# Designing a minibinder for HscB

The target is the Fe-S protein assembly co-chaperone HscB from a Rickettsiales bacterium.

Target sequence: MSLEKICWNCKTSVNSSSFFCNKCGKIQKPFEINAFEIFDIKKEFLIDSCQLEEKYLKLQVKLHPDKFVNTTEEEKKFSNHHSSKVNESYKELTNNVSRAKILLKLNGYISDMESKTFGDESMLEEIMELQNLCMLAETDESKKKANSDIQKVIKSTLDELNTSFKKKLWDDMYKFNIKLSYLEKMKKNLN

Starting binder: MEREIEVFIIPIKETKYVIISIKIQLDDGSKIKLIQAIFRVDENGNLKIIKVRVLVKDKKTGEILSRYKVNGEELKILEEVVKKVEKKLRQ

Folding the sequences together gives this model.
């Protein structure tokens, strides 16, 4: 079932994901839309970054302030709001951690009351062990080795994230995403 | 001796966890002592210990020379860091 909204200018029906009315061309009022819908890309963990960038740039052209010089102050407000949302959503989708968070939210992930202590301590111990690699790396050579080792774990963690997403194992996806966020922090601390 | 301290505050669902890692250089820098602990944050902001351990490692060879639970001196060092973390969590 397609959700629609009413154009504020010409009163025709507009697709709920459209920034512009297809009849009168007017920019629409702020509305709720998720990042994947903004760019009309499939809700997947692994995305085509070239496709995403191309769609992002096309939207920026349409929302550029130059297109609204001769419009009302309210229309300028709409374009600024939409442009800001498009920029924020692009940043979220290009980052693996935030992209996974969006996917978890879109799939209704909530805390499981039955997820008592199983697995949480194991992941915490793994993070602690990985931090050993960083803190024990003293020389430039050992730091390069630690960075390479952490990058290998990042790659395997990304694979686990994608697998968890495809299998709809949201608790696992959530835990791997936390692990990934701390791996990225450790990598930054090495550099 | 100089200490390097790393603190991770990790929220998982409705619970916060803290990982504290303290690196100490030993014997003119030829050995490294790593004191590590995992805590759960209770409702009052106090750290409740889940796990603690100490590793002593040869810096040159990477060999683990010693692995044990914390001793009295190391516990005092860890408690100093815990008090600082608890103070920050309560702010």
């Amino acid at each position: 079932m397609s959700l629609e909204k009413i154009c504020w200018n010409c009163k025709t029906s507009v697709n709920s994901s459209s920034f512009f009315c297809n009849k009168c061309g007017k920019i629409q009022k702020p509305f709720e839309i998720n990042a994947f819908e903004i760019f009309d890309i499939k809700k997947e963990f692994l995305i085509d970054s070239c496709q995403l960038e191309e769609k992002y740039l096309k939207l920026q052209v349409k929302l550029h302030p130059d297109k609204f010089v001769n419009t009302t102050e309210e229309e300028k407000k709409f374009s600024n709001h939409h442009s800001s949302k498009v920029n924020e959503s692009y940043k979220e989708l290009t980052n693996n951690v935030s992209r996974a968070k969006i996917l978890l939210k879109l799939n209704g992930y909530i805390s499981d009351m039955e997820s008592k202590t199983f697995g949480d301590e194991s992941m915490l111990e793994e993070i602690m062990e990985l931090q050993n690699l960083c803190m024990l790396a003293e020389t430039d050579e050992s730091k390069k080795k630690a960075n390479s080792d952490i990058q290998k774990v990042i790659k395997s963690t990304l694979d686990e994230l994608n697998t968890s997403f495809k299998k709809k194992l949201w608790d696992d996806m959530y835990k791997f995403n936390i692990k990934l966020s701390y791996l990225e922090k450790m990598k930054k601390n090495l550099n | 001796m100089e200490r390097e301290i790393e603190v991770f505050i990790i929220p998982i669902k409705e619970t916060k966890y803290v990982i504290i890692s303290i690196k100490i250089q030993l014997d003119d820098g030829s050995k490294i002592k790593l004191i590590q602990a995992i805590f759960r944050v209770d409702e009052n902001g106090n750290l409740k210990i889940i796990k603690v351990r100490v590793l002593v490692k040869d810096k040159k060879t990477g060999e683990i020379l010693s692995r044990y639970k914390v001793n009295g001196e190391e516990l005092k060092i860890l408690e100093e860091v815990v008090k600082k973390v608890e103070k920050k969590l309560r702010q």

Every structure and outcome here comes from comparing computer predictions, not from measurement.

## The margins of the binder's sheet

Q: Binder Ile9 hydrogen-bonds through its backbone to target Tyr182, and binder Ile50 rests on target Glu121. True or false: with I9R + I50V, predicted binding is weaker than for the starting design.

A: False; it is about the same, so the starting design remains the current lead. The binder shifts, Arg9 only grazes target Lys185, and Val50 has no stable partner. New contacts, including a salt bridge from binder Glu14 to target Lys101, may offset the losses.

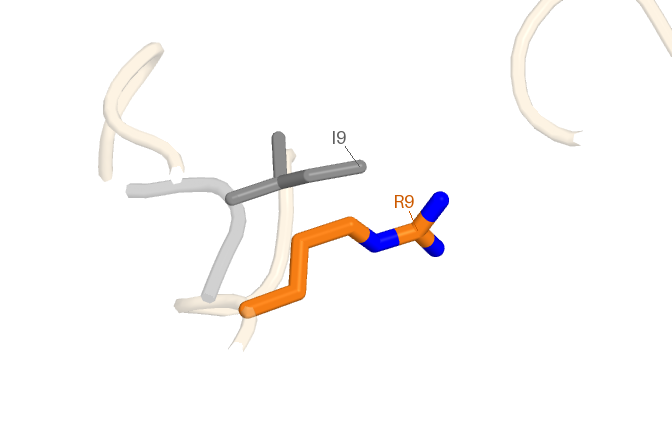
I9R, with no target residue near enough to draw; close-ups show old side chains in gray, new ones in orange and target residues in blue. Each close-up shows one of several predicted models, with close polar atoms joined by dashes; the description keeps to bonds found in a majority of the models.

Q: Ile32, on the binder's third strand, lies against target Leu136. Is I32A predicted to be affinity-enhancing, affinity-reducing or affinity-neutral?

A: Affinity-enhancing, and this becomes the current lead. Ala32 hardly reaches target Leu136 and Glu138, while the distant binder residues Lys13 and Glu14 gain contacts with target Asp112 and Met113. The local contacts do not explain the improvement.

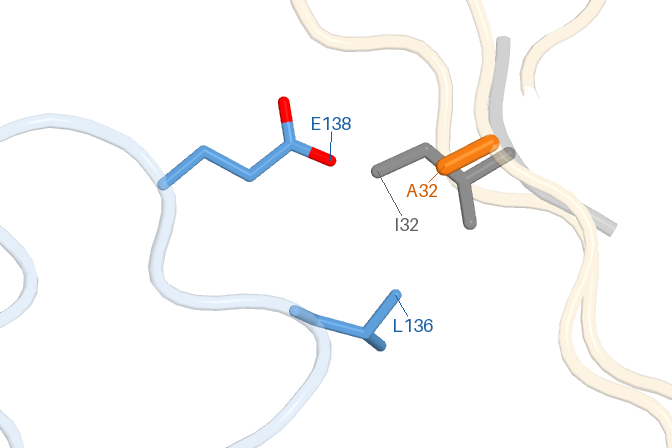
I32A beside target Leu136 and Glu138.

Q: On the binder's first strand, Glu4 touches target Met135, and Ile12 touches target Asp120 and Met123. Does E4Y + I12V leave predicted binding intact?

A: No, it impairs binding, and both mutations are dropped. Tyr4 only brushes Met135, and Val12 makes faint contact with target Tyr174 and Ile178 instead. Looser packing at either end of the strand could be responsible.

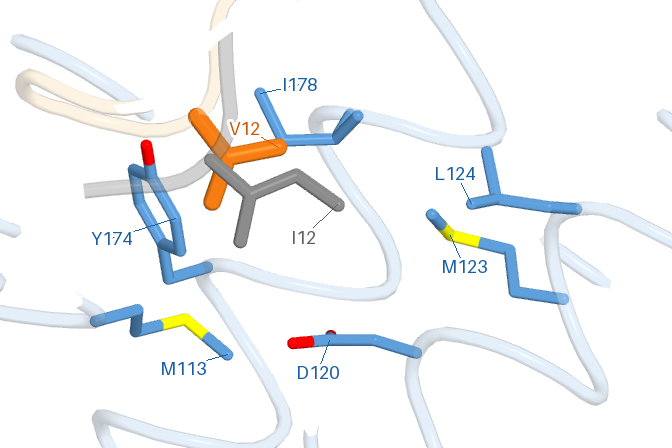
I12V among target Asp120, Met123, Tyr174 and Ile178.

## Along the target helix from Leu124 to Leu136

Q: Binder Ile10 sits against target Leu124 and Tyr182. Binder Lys13 touches the target's Ser111 and Asp112, forms a salt bridge with its Asp171 and makes a backbone hydrogen bond to its Tyr174. Binder Arg53 pairs with target Glu129. What does I10F + K13Y + R53W do to predicted affinity?

A: It lowers it, so the current lead stays. On the target, Phe10 adds contact with Ile127, Tyr13 hydrogen-bonds to Tyr109, and Trp53 covers Glu125 and Met128. The salt bridges and the backbone bond are gone, however. The aromatic rings may not make up for them, though no single mutation can be blamed.

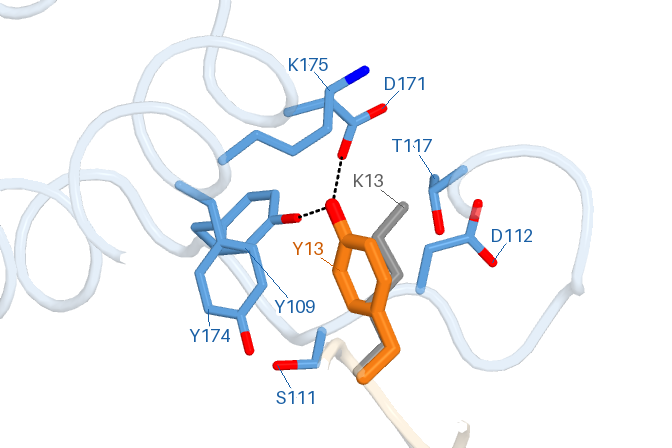
K13Y near target Tyr109, Ser111, Asp171 and Tyr174.

Q: Binder Ala32 scarcely meets target Leu136 and Glu138. Is A32L a good or bad idea for predicted binding?

A: Neither, really; binding holds steady and alanine stays. Leu32 settles against both residues, but the binder's loop loses its contacts with target Asp112 and Met113. The gain and loss may cancel.

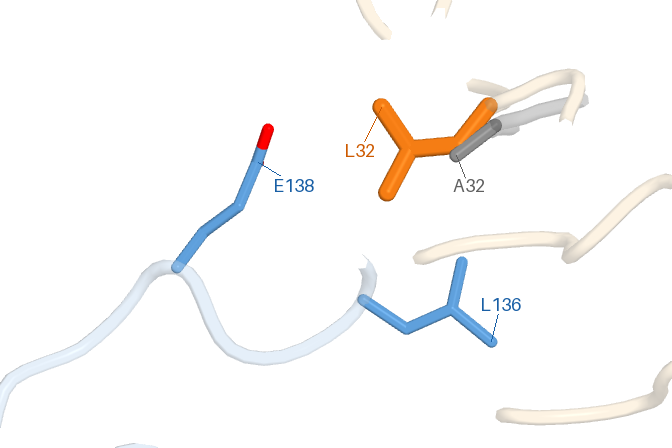
A32L beside target Leu136 and Glu138.

Q: Arg53, on the binder's fourth strand, forms a salt bridge with target Glu129. True or false: with R53Q, the binder is predicted to bind less well than the current lead.

A: False; it binds about as well, and the mutation is not kept. Gln53 leans on target Met128, and binder Ser21 regains a hydrogen bond to target Gln131. The salt bridge appears replaceable.

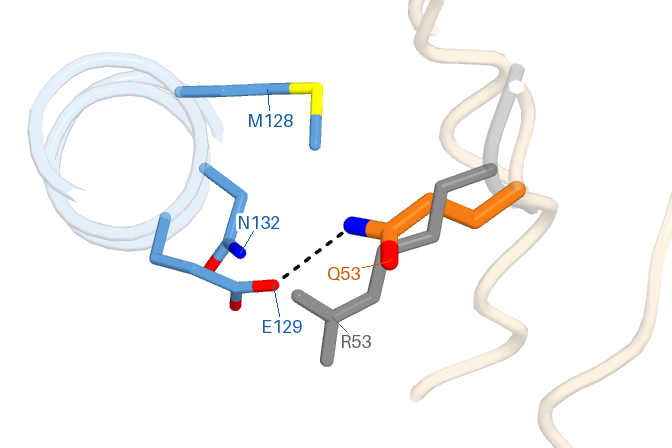
R53Q near target Met128, Glu129 and Asn132.

Q: Binder Glu4 touches target Met135, and binder Arg53 still pairs with target Glu129. How would you categorise the predicted effect of E4G + R53A on affinity?

A: Affinity-reducing; the current lead stands. Neither new residue holds a contact, and the binder moves, with its Phe8 leaving target Ile127 and its Ile10 leaving target Leu124. Removing both side chains may loosen the fit, and glycine can also destabilise a strand.

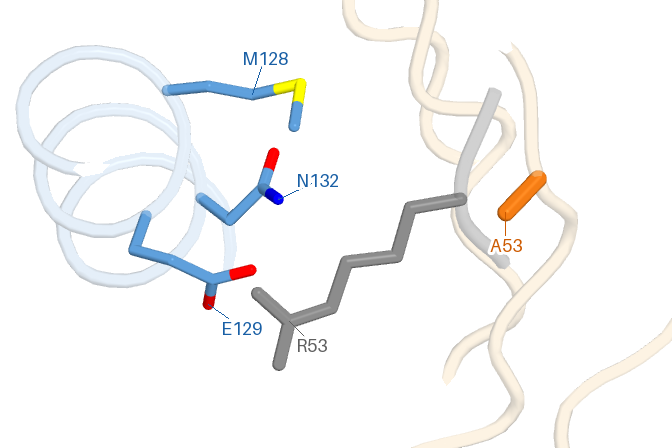
R53A near target Met128, Glu129 and Asn132.

Q: Binder Ile10 contacts target Leu124 and Tyr182, binder Ala37 grazes target Met128, and binder Ile38 covers target Leu124, Glu125 and Met128. Is binding expected to survive I10R + A37K + I38E?

A: No, predicted binding is far worse, and the variant is discarded. The model cannot place the binder with confidence, so no new contacts can be described. Charges probably suit this largely nonpolar patch poorly, and Glu38 might also repel target Glu125.

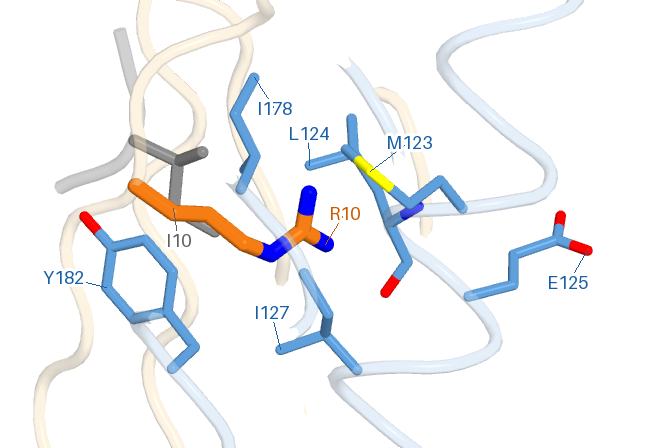
I10R laid onto the earlier design's pose, near target Leu124, Ile127 and Tyr182.

## The binder's loop and flanking strands

Q: Binder Lys13 contacts target Ser111, Asp112, Asp171 and Tyr174. Binder Glu14 touches target Met113, and binder Ala32 barely reaches target Leu136 and Glu138. What does K13G + E14L + A32L do to predicted affinity?

A: It raises it, and all three mutations enter the current lead. Gly13 gives up the salt bridge but keeps the backbone bond to Tyr174. Leu14 meets target Glu114, and Leu32 rests on Leu136 and Glu138. Since A32L alone made little difference, the loop mutations probably matter, perhaps by adding flexibility and removing a negative charge near acidic target residues.

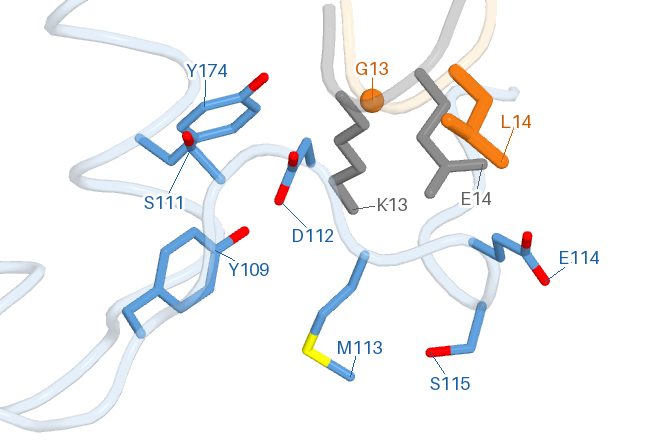
K13G + E14L near target Asp112, Met113, Glu114 and Tyr174.

Q: Binder Ile9 holds target Tyr182 through a backbone hydrogen bond. Would I9V help or hurt predicted binding?

A: Neither; it is about level, and isoleucine stays. Val9 makes the same bond, as one would expect when the contact uses the main chain and both residues suit a strand.

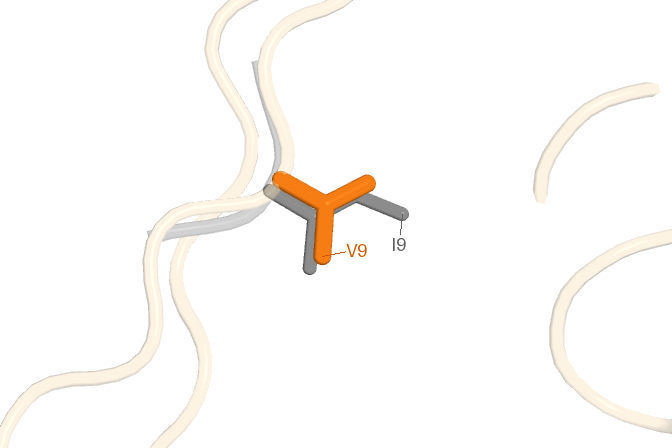
I9V, with no target residue close enough to show.

Q: Leu55, on the binder's fourth strand, lies against target Asn132. True or false: L55T weakens predicted binding.

A: False; it is much the same, and the current lead is unchanged. Thr55 hydrogen-bonds to Asn132 and touches target Leu136, while binder Gln25 loses its bond to target Glu138. This spot seems to accept either polar or nonpolar contact.

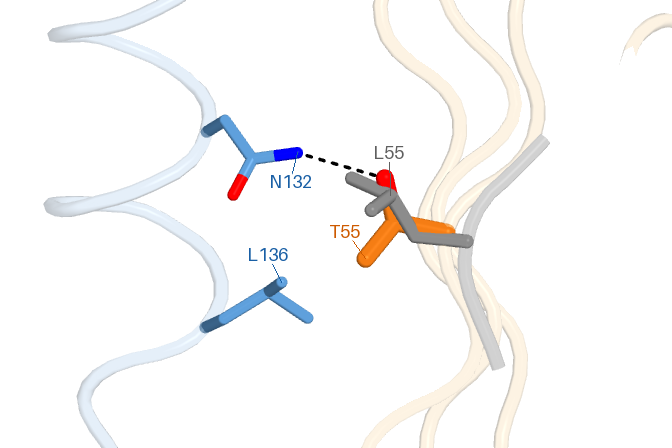
L55T beside target Asn132 and Leu136.

Q: Binder Pro11 lightly touches target Tyr174, Ile178 and Tyr182. Binder Gly13 bonds to Tyr174, and binder Leu55 meets target Asn132. Does P11Y + G13W + L55S enhance, reduce or preserve predicted affinity?

A: It reduces it sharply, and none of these is kept. The binder changes position, Tyr11 just brushes target Lys185, and Trp13 and Ser55 find no lasting partners. Bulky rings and the loss of proline and glycine may reshape the loop region, though this step cannot separate the causes.

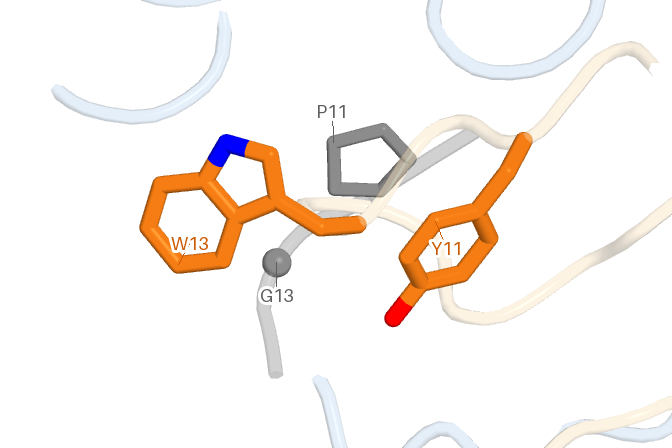
G13W + P11Y, with the old binder laid onto the new pose and no target residue near enough to draw.

## The sheet opposite target Met128 and Asn132

Q: Binder Gln36 hydrogen-bonds to the backbone of target Met128 and presses against that residue and target Asn132. Binder Val52 has no consistent target contact. Does Q36S + V52S leave predicted binding intact?

A: Yes, and it improves it, giving a new current lead. Ser36 still touches Met128 and hydrogen-bonds to Asn132, while Ser52 stays clear of the target. Binder Ile10 regains target Ile127, and binder Lys57 regains target Leu136. A shorter residue at 36 may let the sheet sit closer, but an indirect effect from 52 is possible too.

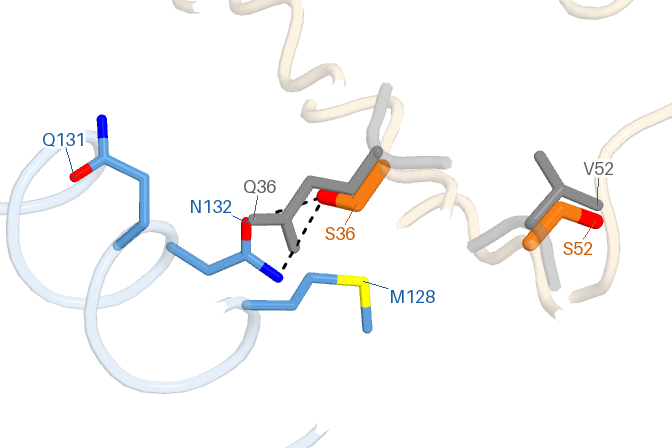
Q36S + V52S near target Met128, Gln131 and Asn132.

Q: Binder Phe8 nestles among target Ile127, Gln131, Tyr182, Lys185 and Met186. Binder Ser21 touches target Met135, and binder Gln25 hydrogen-bonds to target Glu138. How does predicted affinity respond to F8K + S21A + Q25F?

A: It holds about steady, so the current lead stays. Lys8 contacts only Gln131, forming a hydrogen bond, Ala21 keeps Met135, and Phe25 hardly reaches Glu138. The contacts do not explain why losing so much aromatic packing costs so little.

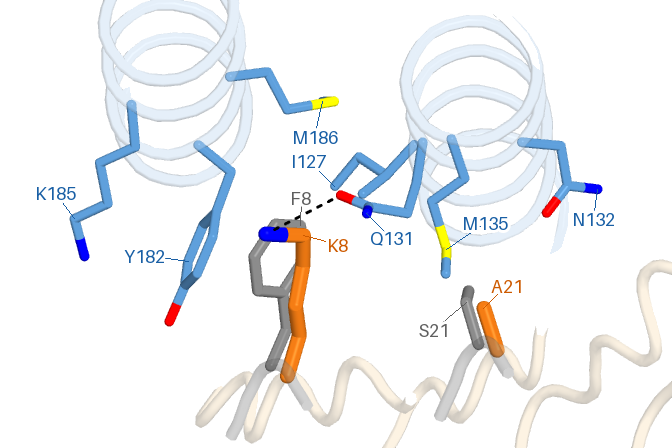
F8K + S21A near target Ile127, Gln131, Met135 and Tyr182.

Q: Binder Ile9 has its backbone bond to target Tyr182, and binder Arg53 its salt bridge to target Glu129. Is I9V + R53Q a good or bad idea for predicted binding?

A: Neither; little changes, and the pair is not adopted. Val9 preserves the backbone bond, and Gln53 hydrogen-bonds to Glu129. A neutral polar side chain seems sufficient here.

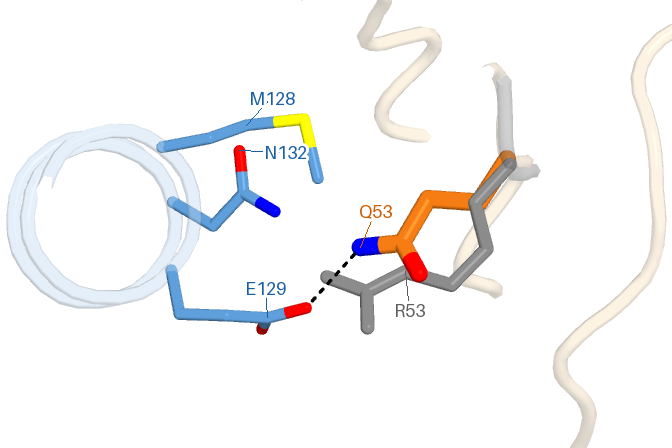
R53Q beside target Met128, Glu129 and Asn132.

Q: Binder Leu55 now only skims target Leu136. True or false: with L55T, predicted binding falls below that of the current lead.

A: False; it is about equal, and leucine stays. Thr55 touches Leu136 just as lightly, suggesting that this position contributes little.

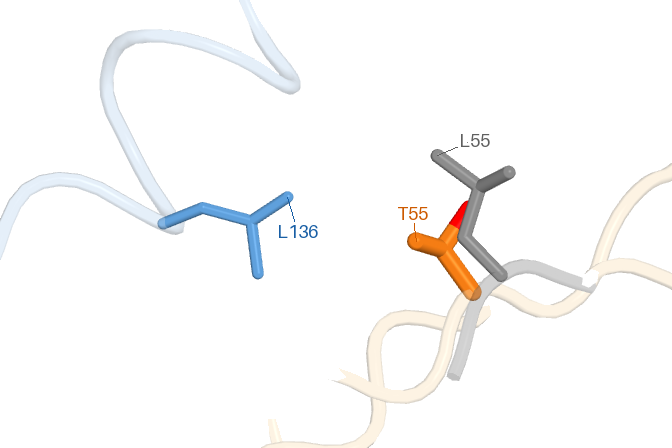
L55T beside target Leu136.

## What HscB asks of a binder

The best design is the one made by Q36S + V52S. Relative to the start it carries K13G + E14L + I32L + Q36S + V52S. It is predicted to bind far better, with a confidently modelled interface.

Final binder: MEREIEVFIIPIGLTKYVIISIKIQLDDGSKLKLISAIFRVDENGNLKIIKSRVLVKDKKTGEILSRYKVNGEELKILEEVVKKVEKKLRQ

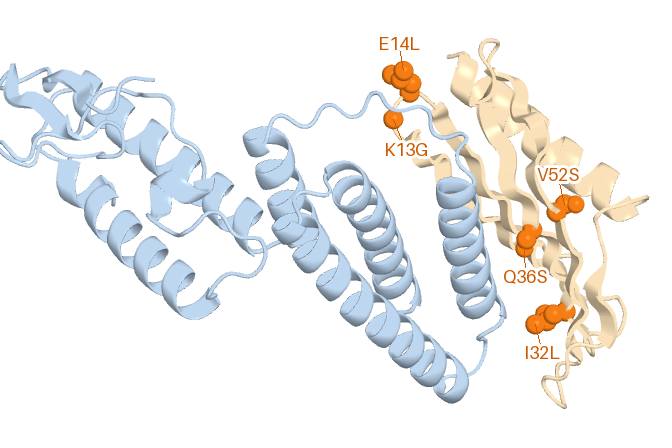
The final complex, with the target in pale blue, the binder in pale orange and side chains that differ from the start as orange spheres.

The predictions favor a sheet with nonpolar residues at binder positions 10, 19 and 38, covering target Leu124, Ile127 and Met128. Binder Leu34 and Leu32 continue that surface toward target Met135 and Leu136, although alanine also serves at 32. Binder Phe8 packs broadly but proves replaceable in one combination.

They also favor backbone hydrogen bonds from binder positions 9 and 13 to target Tyr182 and Tyr174, a loop with Gly13 and Leu14, and a small polar residue at 36 facing target Asn132, the last introduced together with Ser52. Around the rim, binder Lys23, Lys51 and Lys59 pair with target glutamates. Position 53 accepts arginine or glutamine, and position 55 leucine or threonine.

The changes to avoid, each seen only in combinations, are charges at binder positions 10, 37 and 38, large aromatic rings at 11 and 13, and stripping the side chains from 4 and 53 together.